Nanobody variants against a bacterial Tsi6 domain-containing protein

The nanobody covered a mostly helical surface of its target, a bacterial Tsi6 domain-containing protein, where nonpolar side chains lay among charged and polar ones. All structures and outcomes here reflect how a predictive model saw the interface, and none was measured.

Target sequence: MSQEDIKIAICKRALATFLTKKNVVEPQIQESIVNQLNFLISYFQGLNSDREKLFELTFGHFATREIDPSEEEIISALKSAFYVASQTRNGLKLDLKVLGIDT

Starting nanobody sequence: QWQLVESGGGLVQAGGSLRLSCTASGFLISYDILGWYRQTAGNEREWVAFIVDEGFSKYADSVKGRFTISRDNAKNTVYLQMNSLKPEDTAVYYCAAFADGPHPFPIYWGQGTPVTVSS

Residues are numbered sequentially along each chain, not by an antibody scheme. In the starting complex, the binder's CDR1 loop lay against target Lys12 and Leu15, CDR2 covered the target helix from Arg13 to Thr20, and CDR3 reached target Leu19, Asn38 and Gln45, among others. All mutations were in the binder, and each design was built on and compared with the reference, the best design up to that point.

Asparagine in place of Phe56 in CDR2 made the nanobody much less likely to bind, by the model. The phenyl ring had rested against target Arg13, and the variant could not be placed reliably. A small amide probably could not replace the broad face that an aromatic ring offers to arginine.

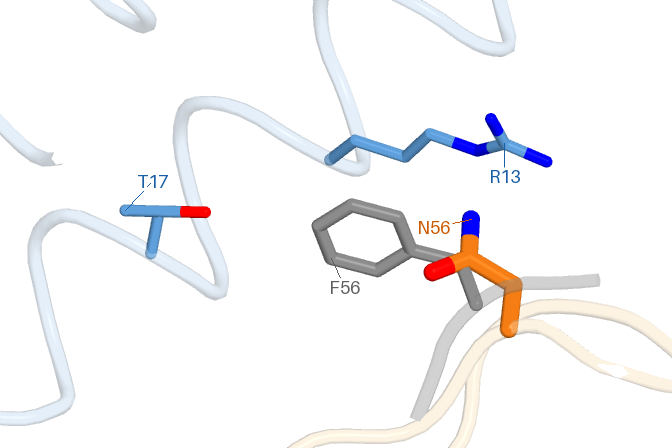
Asparagine in place of Phe56, overlaid on the reference pose near target Arg13 and Thr17, with the old side chain gray, the new one orange and target residues blue. Here and below, any dashes link polar atoms that lie close in one sampled model; only those that persist from model to model count as bonds in the text.

Tyrosine in place of Ile33 in CDR1, with leucine in place of Phe98 in CDR3, was strongly disfavored by the calculation. Ile33 had contacted target Lys12 and Leu15, and Phe98 target Leu19. No dependable complex emerged, suggesting a poorer fit to this largely nonpolar patch, although either mutation could have been responsible.

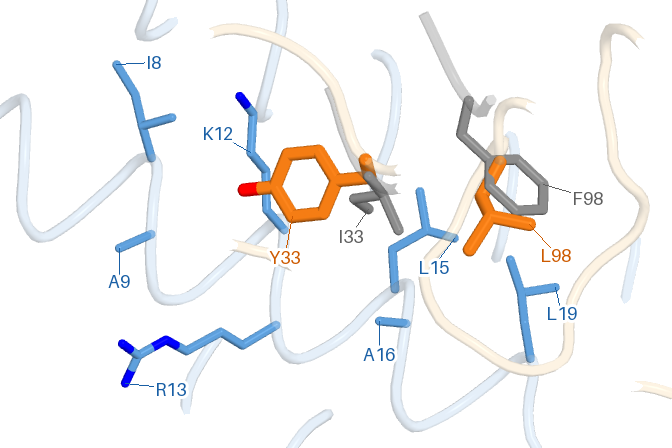
Tyrosine in place of Ile33 and leucine in place of Phe98, overlaid on the reference pose near target Lys12, Leu15 and Leu19.

With glycine in place of Tyr31 and glutamine in place of Ile33, both in CDR1, predicted affinity fell sharply. Tyr31 had formed a backbone hydrogen bond with target Lys12, and the variant's binding mode was uncertain. Glycine may have loosened the loop, or glutamine may have been too polar for the site beside target Leu15.

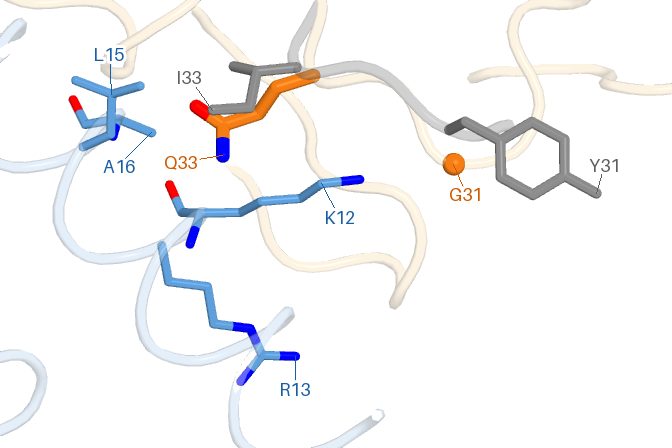
Glycine in place of Tyr31 and glutamine in place of Ile33, overlaid on the reference pose near target Lys12 and Leu15.

Tyrosine in place of Asp53 in CDR2 and glycine in place of Pro104 in CDR3 greatly lowered predicted affinity. Asp53 had formed a salt bridge with target Arg13, and Pro104 a backbone hydrogen bond with target Asn38. The model found no convincing arrangement, perhaps owing to the lost charge pair, a floppier CDR3, or both.

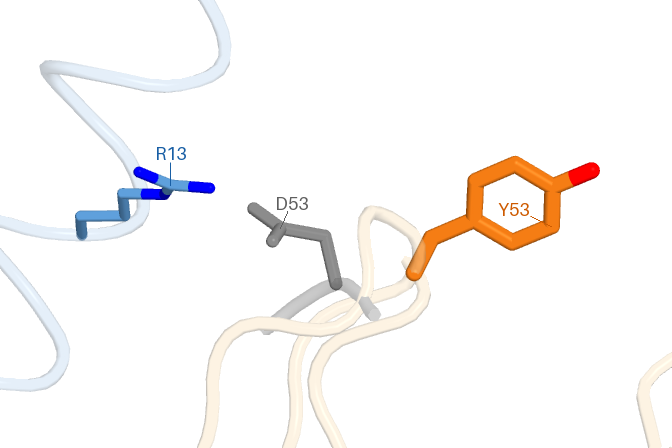
Tyrosine in place of Asp53, overlaid on the reference pose beside target Arg13.

Valine in place of Asp100 in CDR3 was favored by the calculation, and this design became the reference. The aspartate had hydrogen-bonded to target Gln45 and leaned on target Leu47, whereas valine held no consistent contact. The contacts therefore did not explain the gain, though removing a charge may have eased the cost of shedding water.

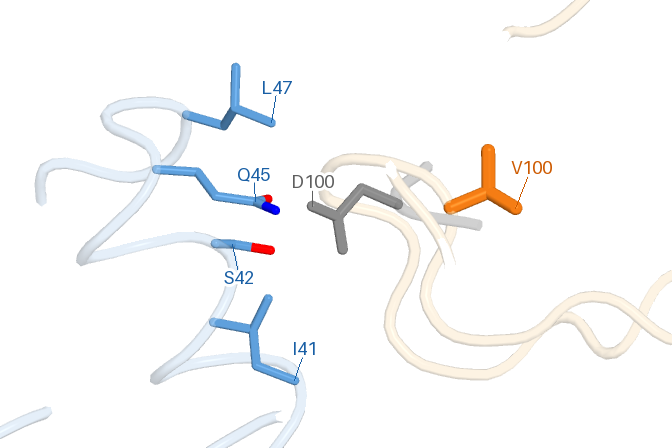
Valine in place of Asp100, with target Ile41, Ser42, Gln45 and Leu47.

A design with aspartate in place of Phe56 and valine in place of Phe98 was far less likely to bind, by the model. It lacked the rings that had covered target Arg13 and Leu19 and could not be positioned with confidence. Aspartate can pair with arginine, but any such attraction apparently failed to offset the combined loss.

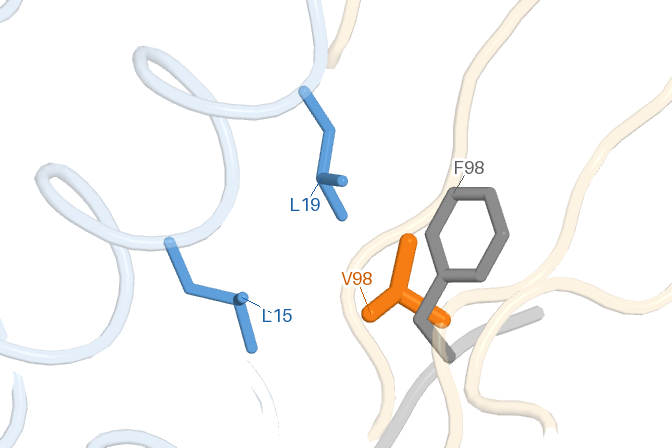
Valine in place of Phe98, with target Leu15 and Leu19.

Phenylalanine in place of both Tyr31 in CDR1 and Gly55 in CDR2 raised predicted affinity, and both mutations were carried forward. Position 31 lost its backbone hydrogen bond to target Lys12, while Phe55, like the glycine, only grazed target Arg13. Binder Ile33 gave up its contact with target Lys12, but binder Asp32 now lay against that lysine, formed a salt bridge with it and hydrogen-bonded to target Gln45. This rearrangement may have helped, but neither mutation could be credited alone.

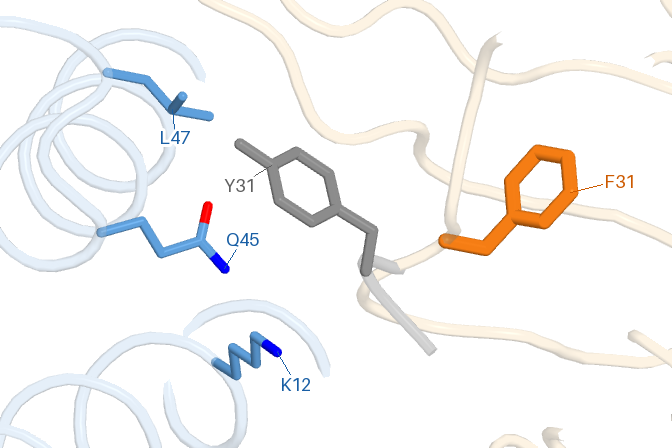
Phenylalanine in place of Tyr31, with target Lys12, Gln45 and Leu47.

Valine in place of Ile33, together with leucine in place of Phe105 in CDR3, was heavily disfavored by the calculation. Valine preserved the contacts with target Leu15 and Ala16, but leucine lost the one Phe105 had made with target Asn38. A backbone hydrogen bond between binder framework Arg45 and target Lys22 also vanished, so the penalty may have been spread across the interface.

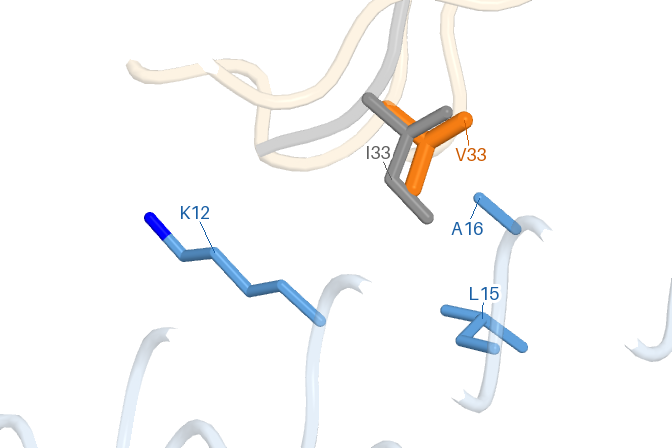
Valine in place of Ile33, with target Lys12, Leu15 and Ala16.

With tyrosine in place of Phe31 and asparagine in place of Asp32 in CDR1, the nanobody was more likely to bind, by the model, and became the reference. The restored tyrosine lay against target Gln45 and made a backbone hydrogen bond to it. Asn32 lost the aspartate's salt bridge and hydrogen bond and only brushed target Lys12, which instead gained a backbone hydrogen bond with binder Ser30 and renewed contact with binder Ile33. The seating of the whole loop seemed to matter more than that charge pair.

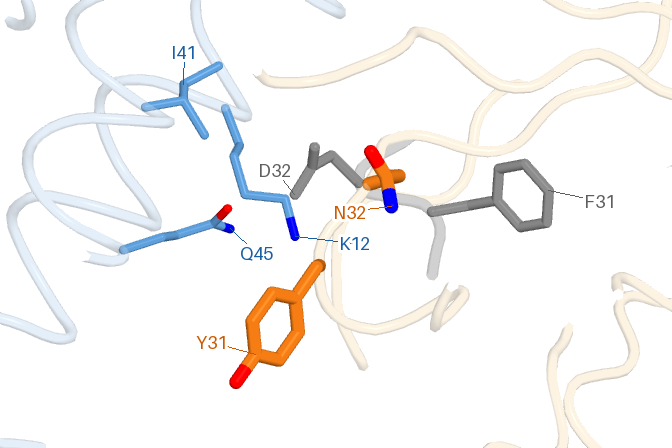
Tyrosine in place of Phe31 and asparagine in place of Asp32, with target Lys12, Ile41 and Gln45.

Valine in place of Phe50 in CDR2 and serine in place of Gly101 in CDR3 lowered predicted affinity. Phe50 had spanned target Ala16, Leu19 and Thr20, of which the smaller valine reached only Ala16. Serine made only glancing contacts and lost the glycine's backbone hydrogen bond to target Asn38. Either loss could have accounted for the decline.

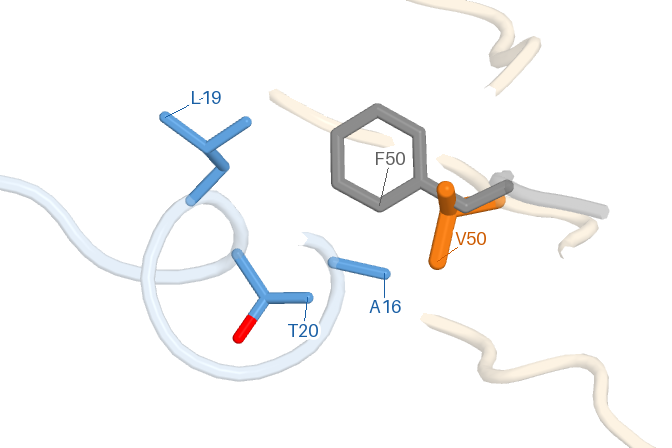
Valine in place of Phe50, with target Ala16, Leu19 and Thr20.

In CDR3, threonine in place of Ala99 with glutamine in place of Val100 was disfavored by the calculation. Position 99 lost its backbone hydrogen bond to target Asn38. Val100 had by now settled against target Ile41 and Ser42, whereas glutamine contacted target Asn38 and Ile41 and hydrogen-bonded to target Ser42. These contacts apparently did not repay the lost backbone bond or the added polarity.

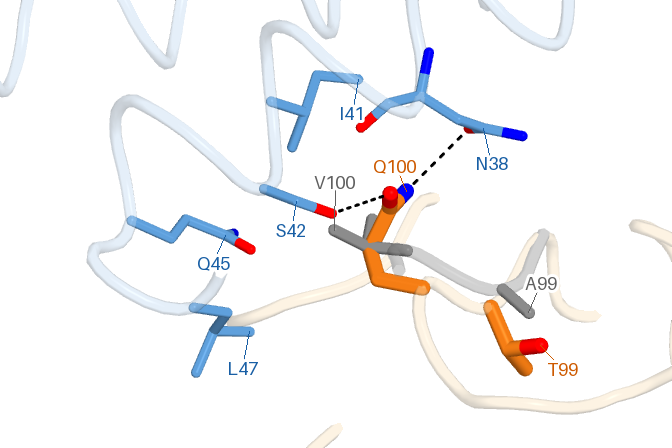
Threonine in place of Ala99 and glutamine in place of Val100, with target Asn38, Ile41 and Ser42.

Glutamine in place of both Tyr31 and Asn32 left predicted affinity about level, and the reference was kept. Position 31 traded its contacts with target Gln45 for a backbone hydrogen bond to target Lys12, which position 32 still only skimmed. Binder Gly101 gained a backbone hydrogen bond to target Ser42, so gains and losses may have balanced.

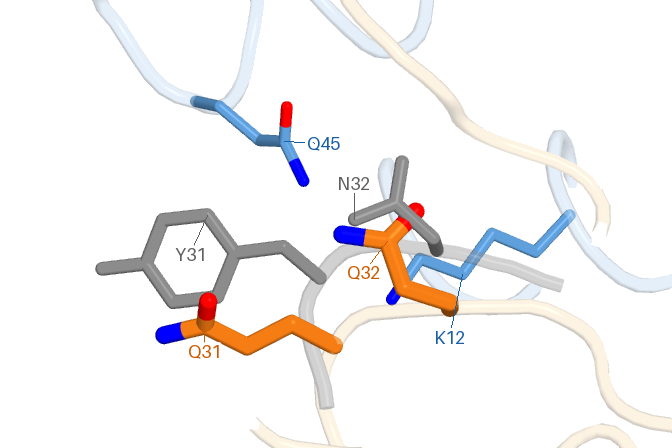
Glutamine in place of Tyr31 and Asn32, with target Lys12 and Gln45.

Proline in place of Ala99 and arginine in place of His103, both in CDR3, made binding less likely, by the model. The backbone hydrogen bond from position 99 to target Asn38 was again lost, possibly because proline constrained the loop. Neither residue at position 103 engaged the target consistently, and a new contact between binder Phe105 and target Val34 did not appear to compensate.

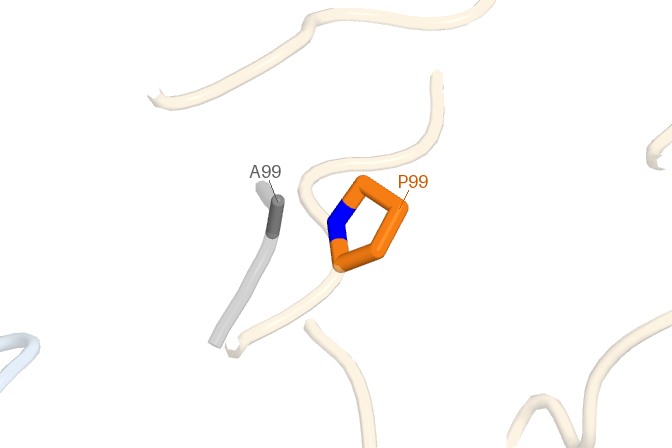
Proline in place of Ala99, with no target residue near enough to be drawn.

Leucine in place of Ile33 was neither favored nor disfavored by the calculation and was not retained. It kept the contacts with target Leu15 and Ala16 but not that with target Lys12, suggesting that an aliphatic side chain of the same size was sufficient.

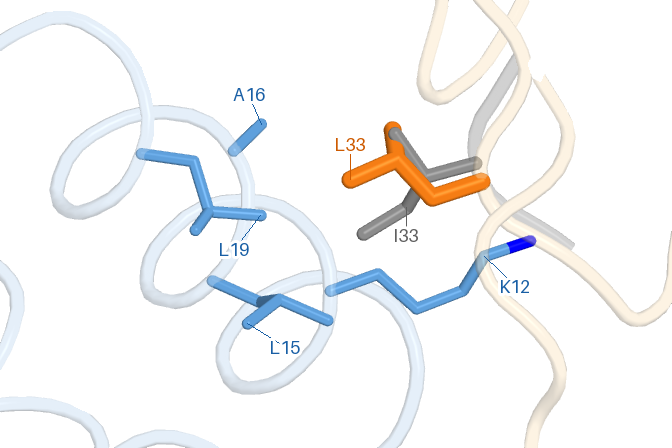
Leucine in place of Ile33, with target Lys12, Leu15, Ala16 and Leu19.

With proline in place of Asp53 and serine in place of Glu54 in CDR2, predicted affinity fell steeply. No trustworthy complex was obtained. Glu54 had lacked a regular target partner, so loss of the Asp53 salt bridge to target Arg13 was a plausible cause, as was distortion of the loop by proline.

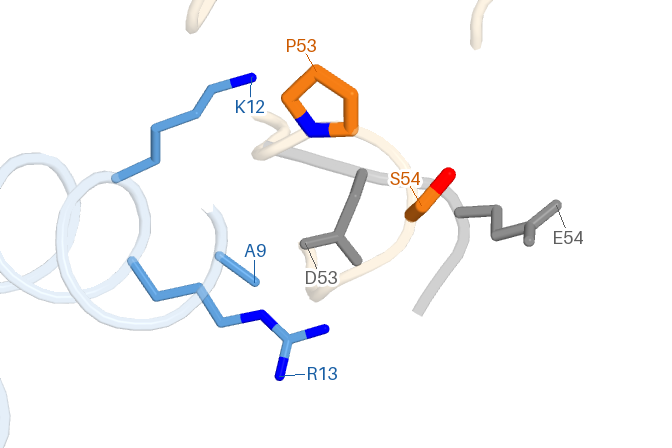
Proline in place of Asp53 and serine in place of Glu54, overlaid on the reference pose near target Ala9, Lys12 and Arg13.

Methionine in place of Phe55 and serine in place of Phe56 gave a design much less likely to bind, by the model. Met55 found no lasting contact. Ser56 hydrogen-bonded to target Arg13, but that arginine lost the ring of Phe56, its contact with binder Val52 and its salt bridge with binder Asp53. The ring may have helped hold this cluster together.

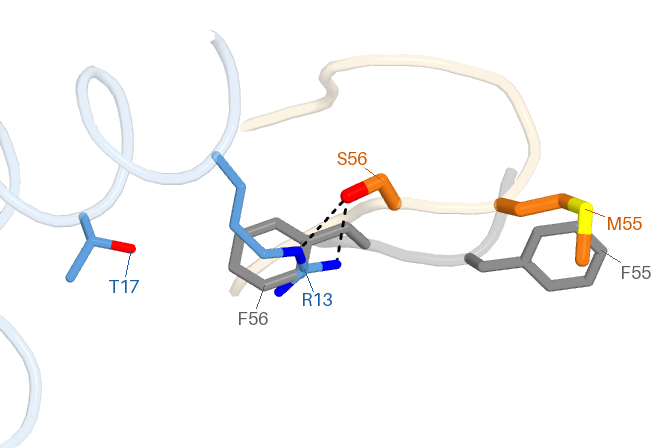
Methionine in place of Phe55 and serine in place of Phe56, with target Arg13 and Thr17.

Aspartate in place of Asn32 and threonine in place of Val100 reduced predicted affinity. Asp32 did not recover its salt bridge, and threonine, similar to valine in shape but more polar, kept contact with target Ile41 but not Ser42. Binder Tyr31 switched its backbone hydrogen bond from target Gln45 to Lys12, while binder Ser30 lost its own bond to that lysine. Changes in either loop could have been responsible.

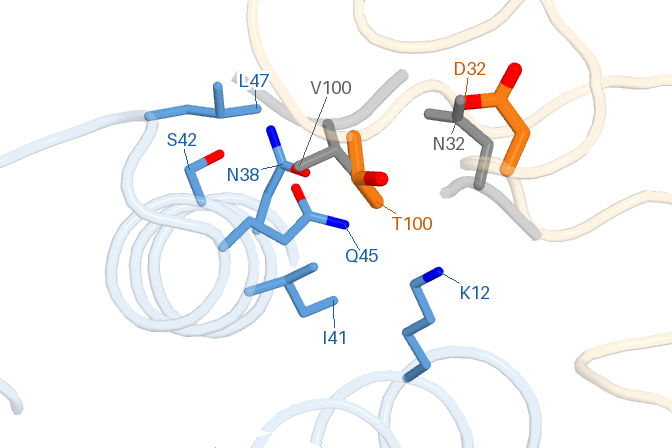
Aspartate in place of Asn32 and threonine in place of Val100, with target Lys12, Ile41, Ser42 and Gln45.

The best design overall was the ninth, which differed from the start by asparagine in place of Asp32, phenylalanine in place of Gly55 and valine in place of Asp100. It was far more likely to bind than the start, by the model, and its interface was predicted with moderate confidence.

Final nanobody sequence: QWQLVESGGGLVQAGGSLRLSCTASGFLISYNILGWYRQTAGNEREWVAFIVDEFFSKYADSVKGRFTISRDNAKNTVYLQMNSLKPEDTAVYYCAAFAVGPHPFPIYWGQGTPVTVSS

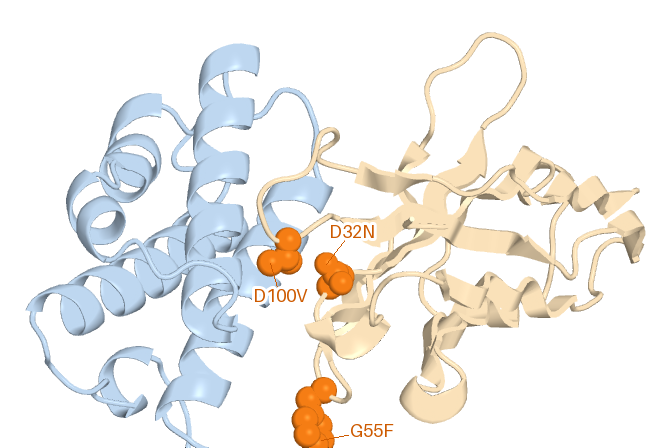
The whole final complex, with the target pale blue, the binder pale orange and side chains that differ from the start as orange spheres.

Overall, the predictions favored a binder that surrounded target Arg13 with an acidic residue at position 53 and an aromatic ring at 56, supported by Val52. Along target Leu15, Ala16, Leu19 and Thr20, they favored isoleucine or leucine at binder position 33 and phenylalanine at 50 and 98. In the binder, Trp47 and Lys58 also covered target Thr20, and Glu44 and Lys58 paired with target Lys22 and Glu73, respectively, though none of these was varied.

In CDR3, the preferred arrangement had a small nonpolar residue at 100 beside target Ile41 and Ser42, flanked by Ala99 and Gly101 making backbone hydrogen bonds to target Asn38. Binder positions 31 and 32 were more tolerant, accepting tyrosine and asparagine or a pair of glutamines. The calculations argued against removing the ring at 50, 56, 98 or 105, losing the charge at 53, changing size or polarity at 33, and placing polar residues at 100. Most of these preferences rested on paired mutations, as only positions 33, 56 and 100 were changed alone.